Engineer: The target is the chemotaxis protein CheY from Sulfurospirillum: MEASLEALKSMSVLCVEDEEGIRARLAKTLSYYFGTVYEARHGLEGLALYEAHHPDLIISDIGMNGMSGVELVAAIRQNDKQTPIIMLTAYSKEEYLMELINLKIDHFILKPANAERLLEGITKALDGKLLGRIKLGRDLLFSPLERKLFLNEFEISLNKREKDFLLLLLHNQKKITTYAQIEDTLWDGKVMSSEALKTFIKELRKKVTIEFLENLPQEGYRLIF

The starting minibinder is: SIKRLIKMFFNFPISEGRISPKLFEKLMKKLEEFFEKNGDDDSEENRKKYVEKLDNMYKKFQKFKKRGDKDESNDEFFEREFKELLQ

A model of the two together, with the target as the first chain:
Amino acid sequence: MEASLEALKSMSVLCVEDEEGIRARLAKTLSYYFGTVYEARHGLEGLALYEAHHPDLIISDIGMNGMSGVELVAAIRQNDKQTPIIMLTAYSKEEYLMELINLKIDHFILKPANAERLLEGITKALDGKLLGRIKLGRDLLFSPLERKLFLNEFEISLNKREKDFLLLLLHNQKKITTYAQIEDTLWDGKVMSSEALKTFIKELRKKVTIEFLENLPQEGYRLIF
Amino acid sequence: SIKRLIKMFFNFPISEGRISPKLFEKLMKKLEEFFEKNGDDDSEENRKKYVEKLDNMYKKFQKFKKRGDKDESNDEFFEREFKELLQ
């Protein structure tokens, strides 16, 4: 949790809300987590700030004076299907839901948007981006940037070879990581005995303690996920 | 850039079928020519000026829609307002 929140400090968020008091409280809450917070009073100002800064996350009210949140999203989604957008809603209003889904918006926060609801929604919307952390298994997360592994949010200490192995597994994802790849990457072109590999895998599995890695006899290893 | 902001603004009326694709292409071509000739001054002051102009255009269009005036089409409205935008 706290390591995840630290990653937000390097990210930016745009909040779009026409009510000054609500916008000020939203921005203050977001500034505890994000390194940069852009504020917009209406959809068009939001669009201009999006164009200028390309924030990592957009949080917008649906109903606003002037250009609405739905119209703002429509303008952005013409050419950007990737930037996470969270809509603030009073209730699940069916009239907007289908339109927003067609615009690739599936993250919502129910108003009033207190800090807990905001953090929960932010975490969900930024899951793959938030920490640079990739899920390797049940409650098992790896950060390629930090070269850190977490089980149930507790860091597992890794040596260089173990870090390199996890990076190789992530590179191959659903593909088999072959014995040749392991030897070339982890043994730096030196001979990798069968015993050395077995010992390495055994020691890594002792550290992780949950199933995350399957052995494919005579071929190599693959992430279970 | 101011050019890109204006293009993104016009995604709204084209995506809603409010202007014809033919007019949209014409206006985007004129926009390219305008900024090629005049440069794109994306200073904070100039950006705020265009944001205000576009917001005013949006508000004018909302009033235009409610009026139900049959003498001017949506295309004619947006073509006129686009020319004023680049003044």
């Amino acid at each position: 949790m706290e390591a995840s929140l630290e990653a937000l400090k390097s990210m930016s968020v745009l909040c779009v809300e026409d009510e000054e008091g609500i916008r000020a409280r939203l921005a203050k809450t977001l500034s505890y987590y994000f390194g940069t917070v852009y504020e917009a009073r209406h959809g068009l100002e939001g669009l201009a700030l999006y164009e200028a800064h390309h924030p990592d996350l957009i949080i917008s009210d649906i109903g606003m004076n002037g250009m609405s949140g739905v119209e703002l999203v429509a303008a952005i989604r013409q050419n950007d299907k990737q930037t996470p957008i969270i809509m603030l809603t009073a209730y699940s209003k069916e009239e907007y839901l289908m339109e927003l889904i067609n615009l690739k918006i599936d993250h919502f926060i129910l108003k009033p948007a207190n800090a807990e609801r905001l953090l929960e929604g932010i975490t969900k919307a930024l899951d793959g981006k938030l920490l640079g952390r990739i899920k390797l298994g049940r409650d098992l997360l790896f950060s390629p940037l930090e070269r850190k592994l977490f089980l149930n949010e507790f860091e597992i200490s890794l040596n260089k070879r173990e870090k390199d192995f996890l990076l190789l597994l992530l590179h191959n994802q659903k593909k088999i990581t072959t014995y040749a790849q392991i030897e070339d990457t982890l043994w730096d072109g030196k001979v990798m005995s069968s015993e050395a590999l077995k010992t390495f895998i055994k020691e890594l599995r002792k550290k992780v303690t949950i199933e995350f890695l399957e052995n494919l006899p005579q071929e190599g290893y693959r992430l279970i996920f | 850039s101011i050019k890109r902001l204006i293009k993104m603004f016009f995604n709204f009326p084209i995506s809603e079928g409010r202007i014809s694709p033919k007019l949209f292409e014409k206006l985007m071509k004129k926009l390219e020519e305008f900024f090629e000739k005049n440069g794109d001054d994306d200073s904070e002051e100039n950006r705020k000026k265009y944001v205000e102009k576009l917001d005013n255009m949006y508000k004018k269009f909302q009033k235009f829609k409610k009026r139900g005036d049959k003498d001017e089409s949506n295309d004619e409205f947006f073509e006129r307002e686009f020319k004023e935008l680049l003044q």

Analyst: Every structure and every verdict on binding here comes from computation, not measurement.

Engineer: Take L5F, in the binder's first helix, where the leucine rests against the target's L47 and A48. What does a phenylalanine do there?

Analyst: The modelled interface improves. F5 keeps those neighbours and also reaches the target's L44 and E51, so the larger ring probably covers more of this mostly hydrophobic helical face. Elsewhere, binder Q62 takes over from Y58 in hydrogen bonding to the backbone of target G66, and binder F9 loses touch with target M67. L5F is carried forward as the running best.

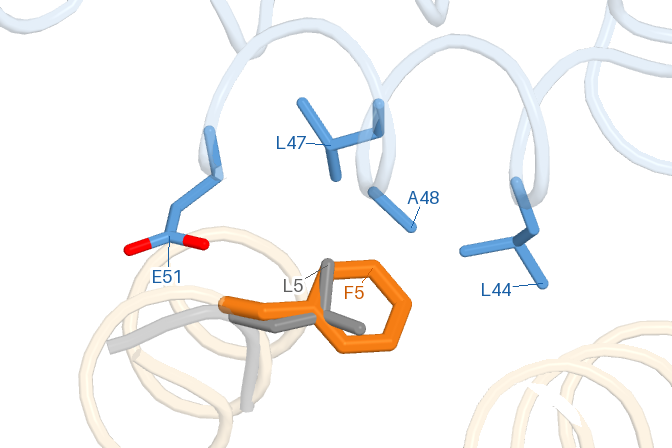
L5F beside target L44, L47, A48 and E51, with the old side chain in gray, the new one in orange and target residues in blue. Throughout, dashed lines are the polar contacts of just the one model drawn; only those that persist from model to model count as bonds in the text.

Engineer: What about K30E? That lysine is in the binder's second helix and has no lasting contact with the target.

Analyst: It is predicted to impair binding severely, and the binder no longer has a dependable placement. The contacts don't explain this. Reversing the charge might disturb the binder's own helices or its overall electrostatics, but that is conjecture.

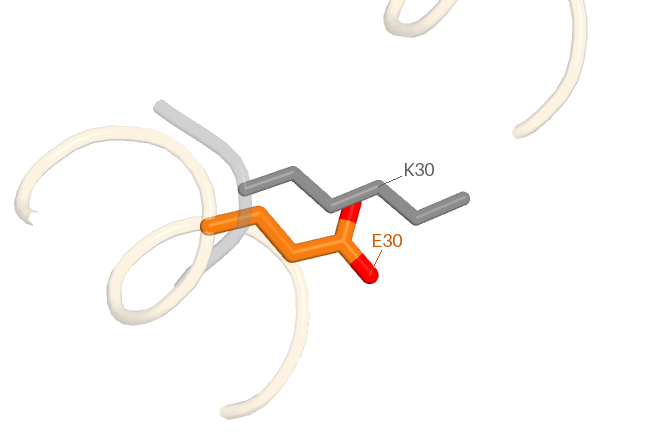
K30E, with no target residue near enough to show.

Engineer: Consider F5Y/I14L/K22E. Binder F5 lies across target L44, L47, A48 and E51, while I14 in the first helix and K22 in the second make no regular contact.

Analyst: The modelled interface deteriorates sharply, leaving no trustworthy pose. Tyrosine would bring a hydroxyl to a largely nonpolar patch, which could be costly, but the blame can't be divided among the three mutations.

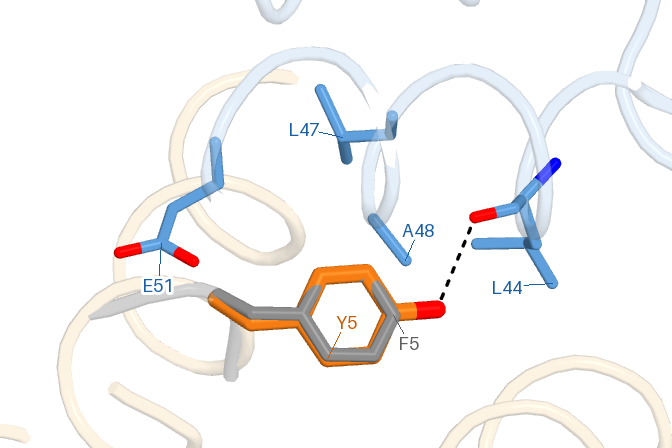
F5Y with target L44, L47, A48 and E51.

Engineer: And Y58R? This tyrosine, in the binder's third helix, leans on the target's G66 and M67 loop and hydrogen bonds to its E71.

Analyst: That is predicted to be strongly deleterious, and the complex has no reliable arrangement. Arginine could in principle pair with E71, but a flexible, charged chain is probably a poor substitute for a rigid ring that both covers the loop and positions a hydroxyl.

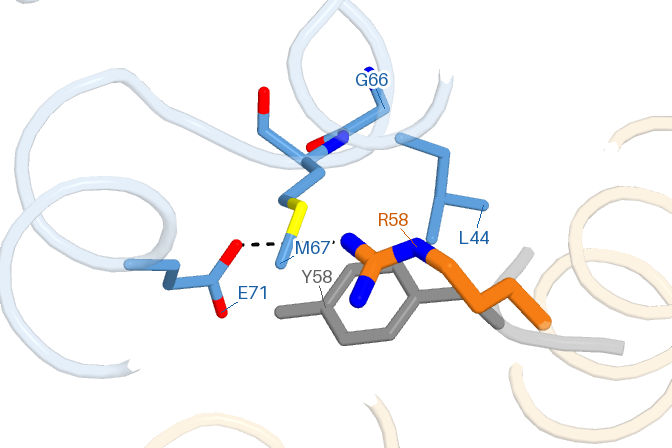
Y58R among target L44, G66, M67 and E71.

Engineer: How does R4Y/F9S/Y58A fare? In the binder's first helix, R4 forms a salt bridge with target E51 and F9 touches target L44. Y58 has the contacts just described.

Analyst: Predicted binding is greatly impaired, and no convincing pose emerges. The variant removes a positive charge and two aromatic side chains that meet the target. Any of these losses could matter, and their effects can't be separated.

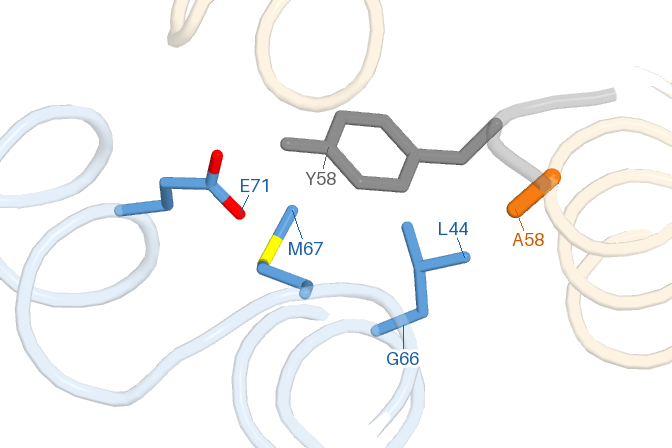
Y58A with target L44, G66, M67 and E71.

Engineer: Suppose we take S1N/K3Q/R4K. The backbone of binder S1 hydrogen bonds to target E51, K3 has no steady partner, and R4 lies along E51 and bridges to its carboxylate.

Analyst: The modelled interface deteriorates. N1 keeps the hydrogen bond, as a backbone interaction can, and Q3 stays out of contact. K4 still touches E51, but the salt bridge is gone. Arginine's longer reach and broad guanidinium group may suit that glutamate better, though R4K isn't isolated here. Binder D42 also moves away from the like charge of E51, which doesn't rescue the variant.

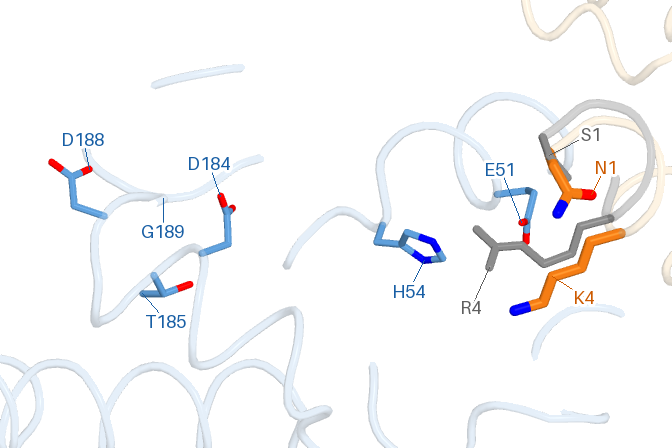
R4K and S1N, with target residues including E51 and H54.

Engineer: What happens with F9W/D42F/Q62N? Binder F9 meets target L44, D42 sits in a loop near the like-charged target E51, and Q62 in the third helix bonds to the backbone of target G66.

Analyst: The combination is predicted to be highly deleterious, with the binder's position left uncertain. Tryptophan might crowd L44, asparagine might fall short of G66, or the loop might need its aspartate. Whatever is gained by removing a repulsion doesn't show in this company.

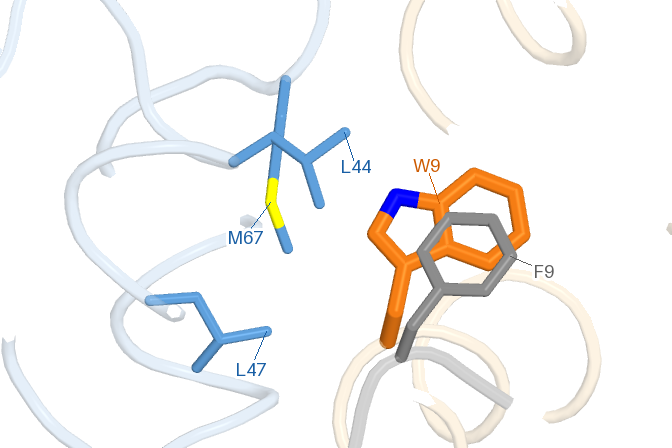
F9W near target L44, L47 and M67.

Engineer: How about R4E/N11T/I14R, all in the binder's first helix? R4 pairs with target E51, N11 only grazes target Q78 and N79, and I14 has no consistent contact.

Analyst: Here the modelled interface deteriorates badly, and there is no credible pose. Putting a glutamate opposite E51 would turn attraction into repulsion, which makes R4E a natural suspect, though the other mutations may contribute.

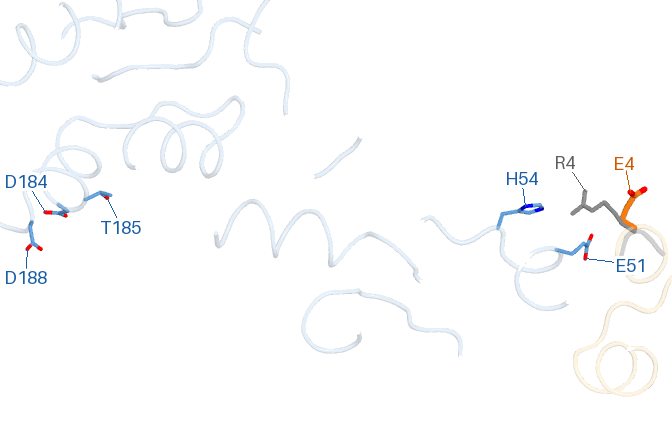
R4E with target residues including E51 and H54.

Engineer: What does L54I do? This leucine in the binder's third helix sits against target L44.

Analyst: It is predicted to impair binding. I54 still touches L44, so no lost contact accounts for it. Isoleucine branches closer to the backbone and is less at home in a helix, so shape or helix stability may be responsible.

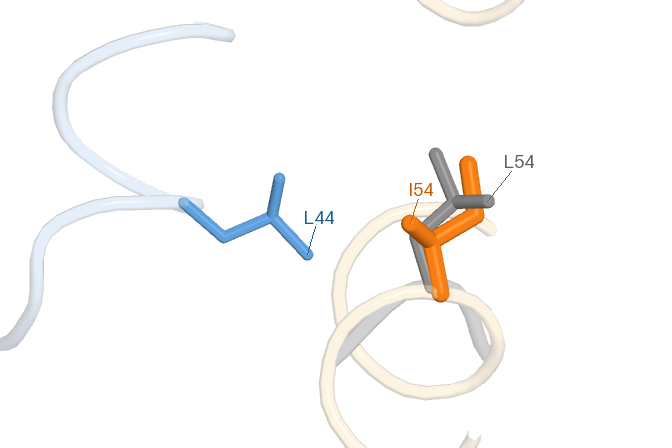
L54I beside target L44.

Engineer: And K48M, also in the binder's third helix? The lysine has no persistent contact with the target.

Analyst: This mutation is predicted to be beneficial. M48 settles against target E45, plausibly laying its flexible, nonpolar chain along the glutamate's carbon stem. Binder D42 is no longer close to target E51, while binder R47 gives up a hydrogen bond to the backbone of target A48, so the gain may not be purely local. The running best now carries L5F/K48M.

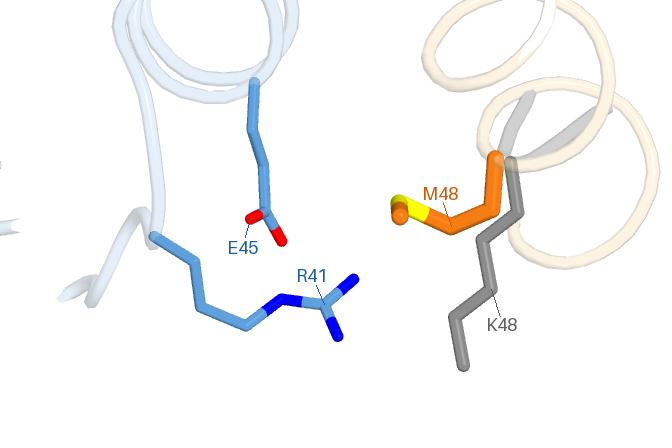
K48M with target R41 and E45.

Engineer: Consider S1T/F5I/E52S. Binder S1 bonds to target E51 through its backbone, F5 covers target L44, L47 and A48, and E52 in the third helix has no regular partner.

Analyst: The modelled interface deteriorates drastically, and the docking becomes unreliable. A smaller, branched isoleucine may cover that patch poorly, which would fit the earlier advantage of phenylalanine over leucine. With two other mutations present, that remains an inference.

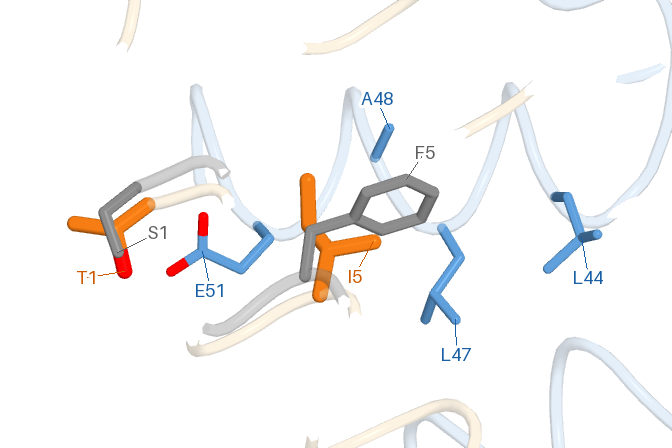
F5I and S1T with target L44, L47, A48 and E51.

Engineer: What about K26E, another lysine in the binder's second helix without a stable target contact?

Analyst: It is predicted to be neutral. E26 doesn't engage the target either, and the running best keeps its lysine. The same substitution behaved very differently at binder position 30, so distance from the interface doesn't tell us whether a charge reversal will be tolerated.

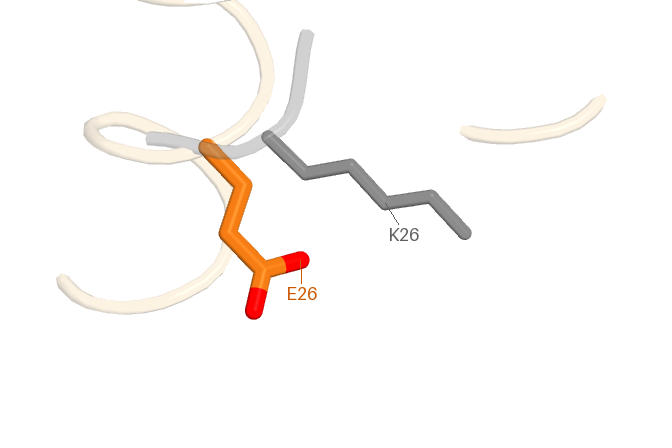
K26E, with no target residue close enough to draw.

Engineer: Does L54I behave differently with M48 present? In this running best, binder L54 only brushes target L44.

Analyst: Once more the modelled interface deteriorates. I54 makes fuller contact with L44 than the leucine does, yet the design ranks lower. The same result in both backgrounds suggests that the position prefers leucine's shape or helical tendency, and that extra contact needn't mean a better fit.

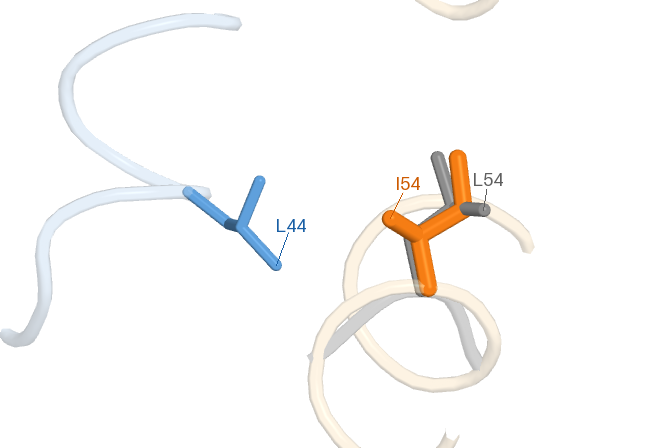
L54I in the M48 background, next to target L44.

Engineer: And K59H? This lysine in the binder's third helix lies against target G66.

Analyst: Binding is predicted to be heavily impaired, with no well-defined pose. Glycine leaves the loop's backbone exposed, and a long, flexible lysine may drape over it in a way that a short, stiff imidazole cannot. Losing most of the positive charge could matter too.

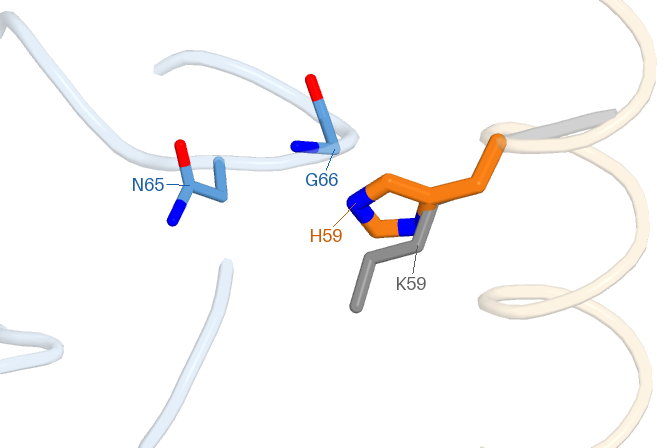
K59H near target N65 and G66.

Engineer: What do you make of P13V/K22E/S73T? These sit in the binder's first helix, its second helix and a loop, respectively, and none has a lasting target contact.

Analyst: The modelled interface improves greatly, although none of the new residues engages the target either. Binder R47 regains its hydrogen bond to the backbone of target A48, and binder D42 returns to the vicinity of target E51. Those shifts hardly explain so large a gain. Proline disrupts helical hydrogen bonding, so replacing it may steady the first helix, but no single mutation can be credited. K22E also appeared in a variant that fared badly, so it is evidently not harmful in every setting. All three join the running best.

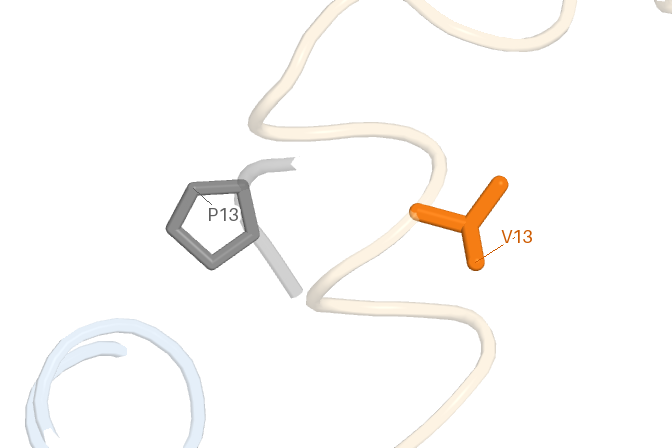
P13V, with no target residue within drawing range.

Engineer: What if M48K restores the binder's original lysine? The methionine currently rests on target E45.

Analyst: The reversal is predicted to be neutral. K48 has no steady contact with E45, despite their opposite charges, and the design ranks about the same without it. Methionine's earlier advantage therefore seems to depend on the background. The running best keeps M48.

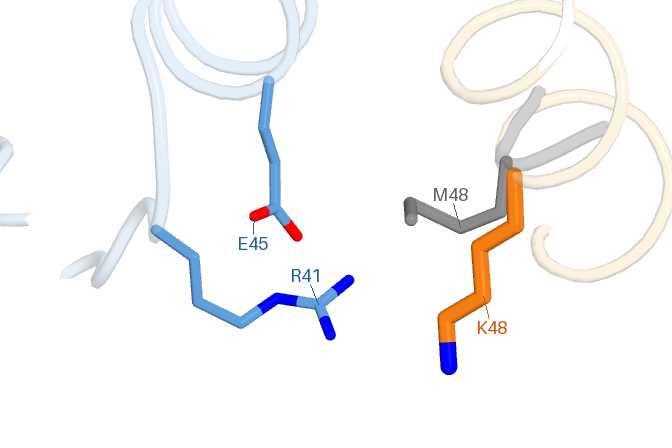
M48K with target R41 and E45.

Engineer: How does D55F fare? The aspartate, in the binder's third helix, sits against target H42.

Analyst: It is predicted to be strongly deleterious. F55 touches both H42 and L44 of the target, but binder K59 loses its contact with target G66. The bulky ring may push the helix off that loop, and a small, acidic residue may simply be a better neighbour for the histidine.

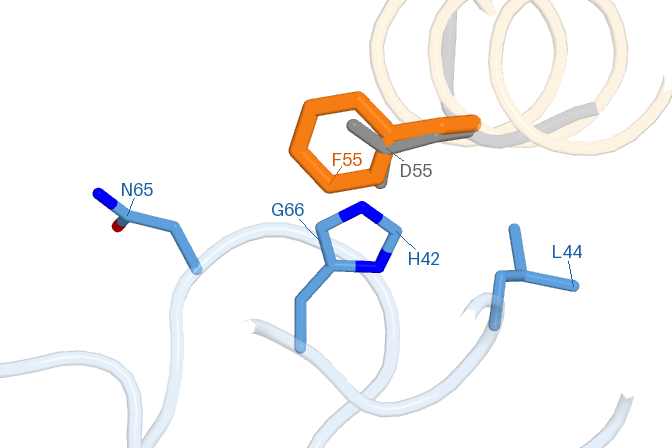
D55F among target H42, L44, N65 and G66.

Engineer: Which design is best overall?

Analyst: The one carrying L5F/P13V/K22E/K48M/S73T. It has a confidently modelled interface and is predicted to bind far better than the starting design. Its sequence is: SIKRFIKMFFNFVISEGRISPELFEKLMKKLEEFFEKNGDDDSEENRMKYVEKLDNMYKKFQKFKKRGDKDETNDEFFEREFKELLQ

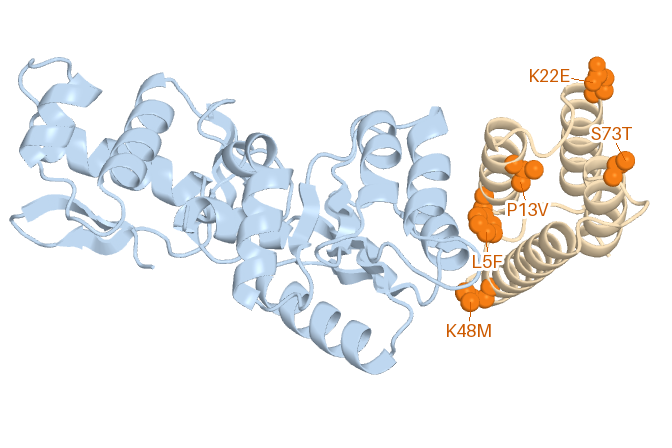
The whole final complex, with the target in pale blue, the binder in pale orange and side chains that differ from the start as orange spheres.

Engineer: So what does this target want from a binder?

Analyst: The predictions favor nonpolar cover from the binder's first helix. F5 spans target L44, L47, A48 and E51, and does better than leucine. Beside it, binder M8 meets target L47, Y50 and E51, F9 meets L44, and F12 meets M67, E71, A74 and A75. Binder R4 and R47 both form salt bridges with target E51, and S15 hydrogen bonds to target Q78. Of these positions, only 5 is probed by a single mutation.

On the third helix, they favor leucine at 54 against target L44, aspartate at 55 by H42, tyrosine at 58 across G66, M67 and E71, and lysine at 59 over G66, whose backbone also bonds to binder Q62. Position 48 ultimately accepts methionine or lysine. Away from the interface, V13, E22 and T73 are favored as a set.

The predictions argue against isoleucine at binder position 54, phenylalanine at 55, arginine at 58, histidine at 59 and glutamate at 30. Every variant that replaces R4, F5 or F9 also ranks lower, though always with other mutations alongside, so those residues are safest kept.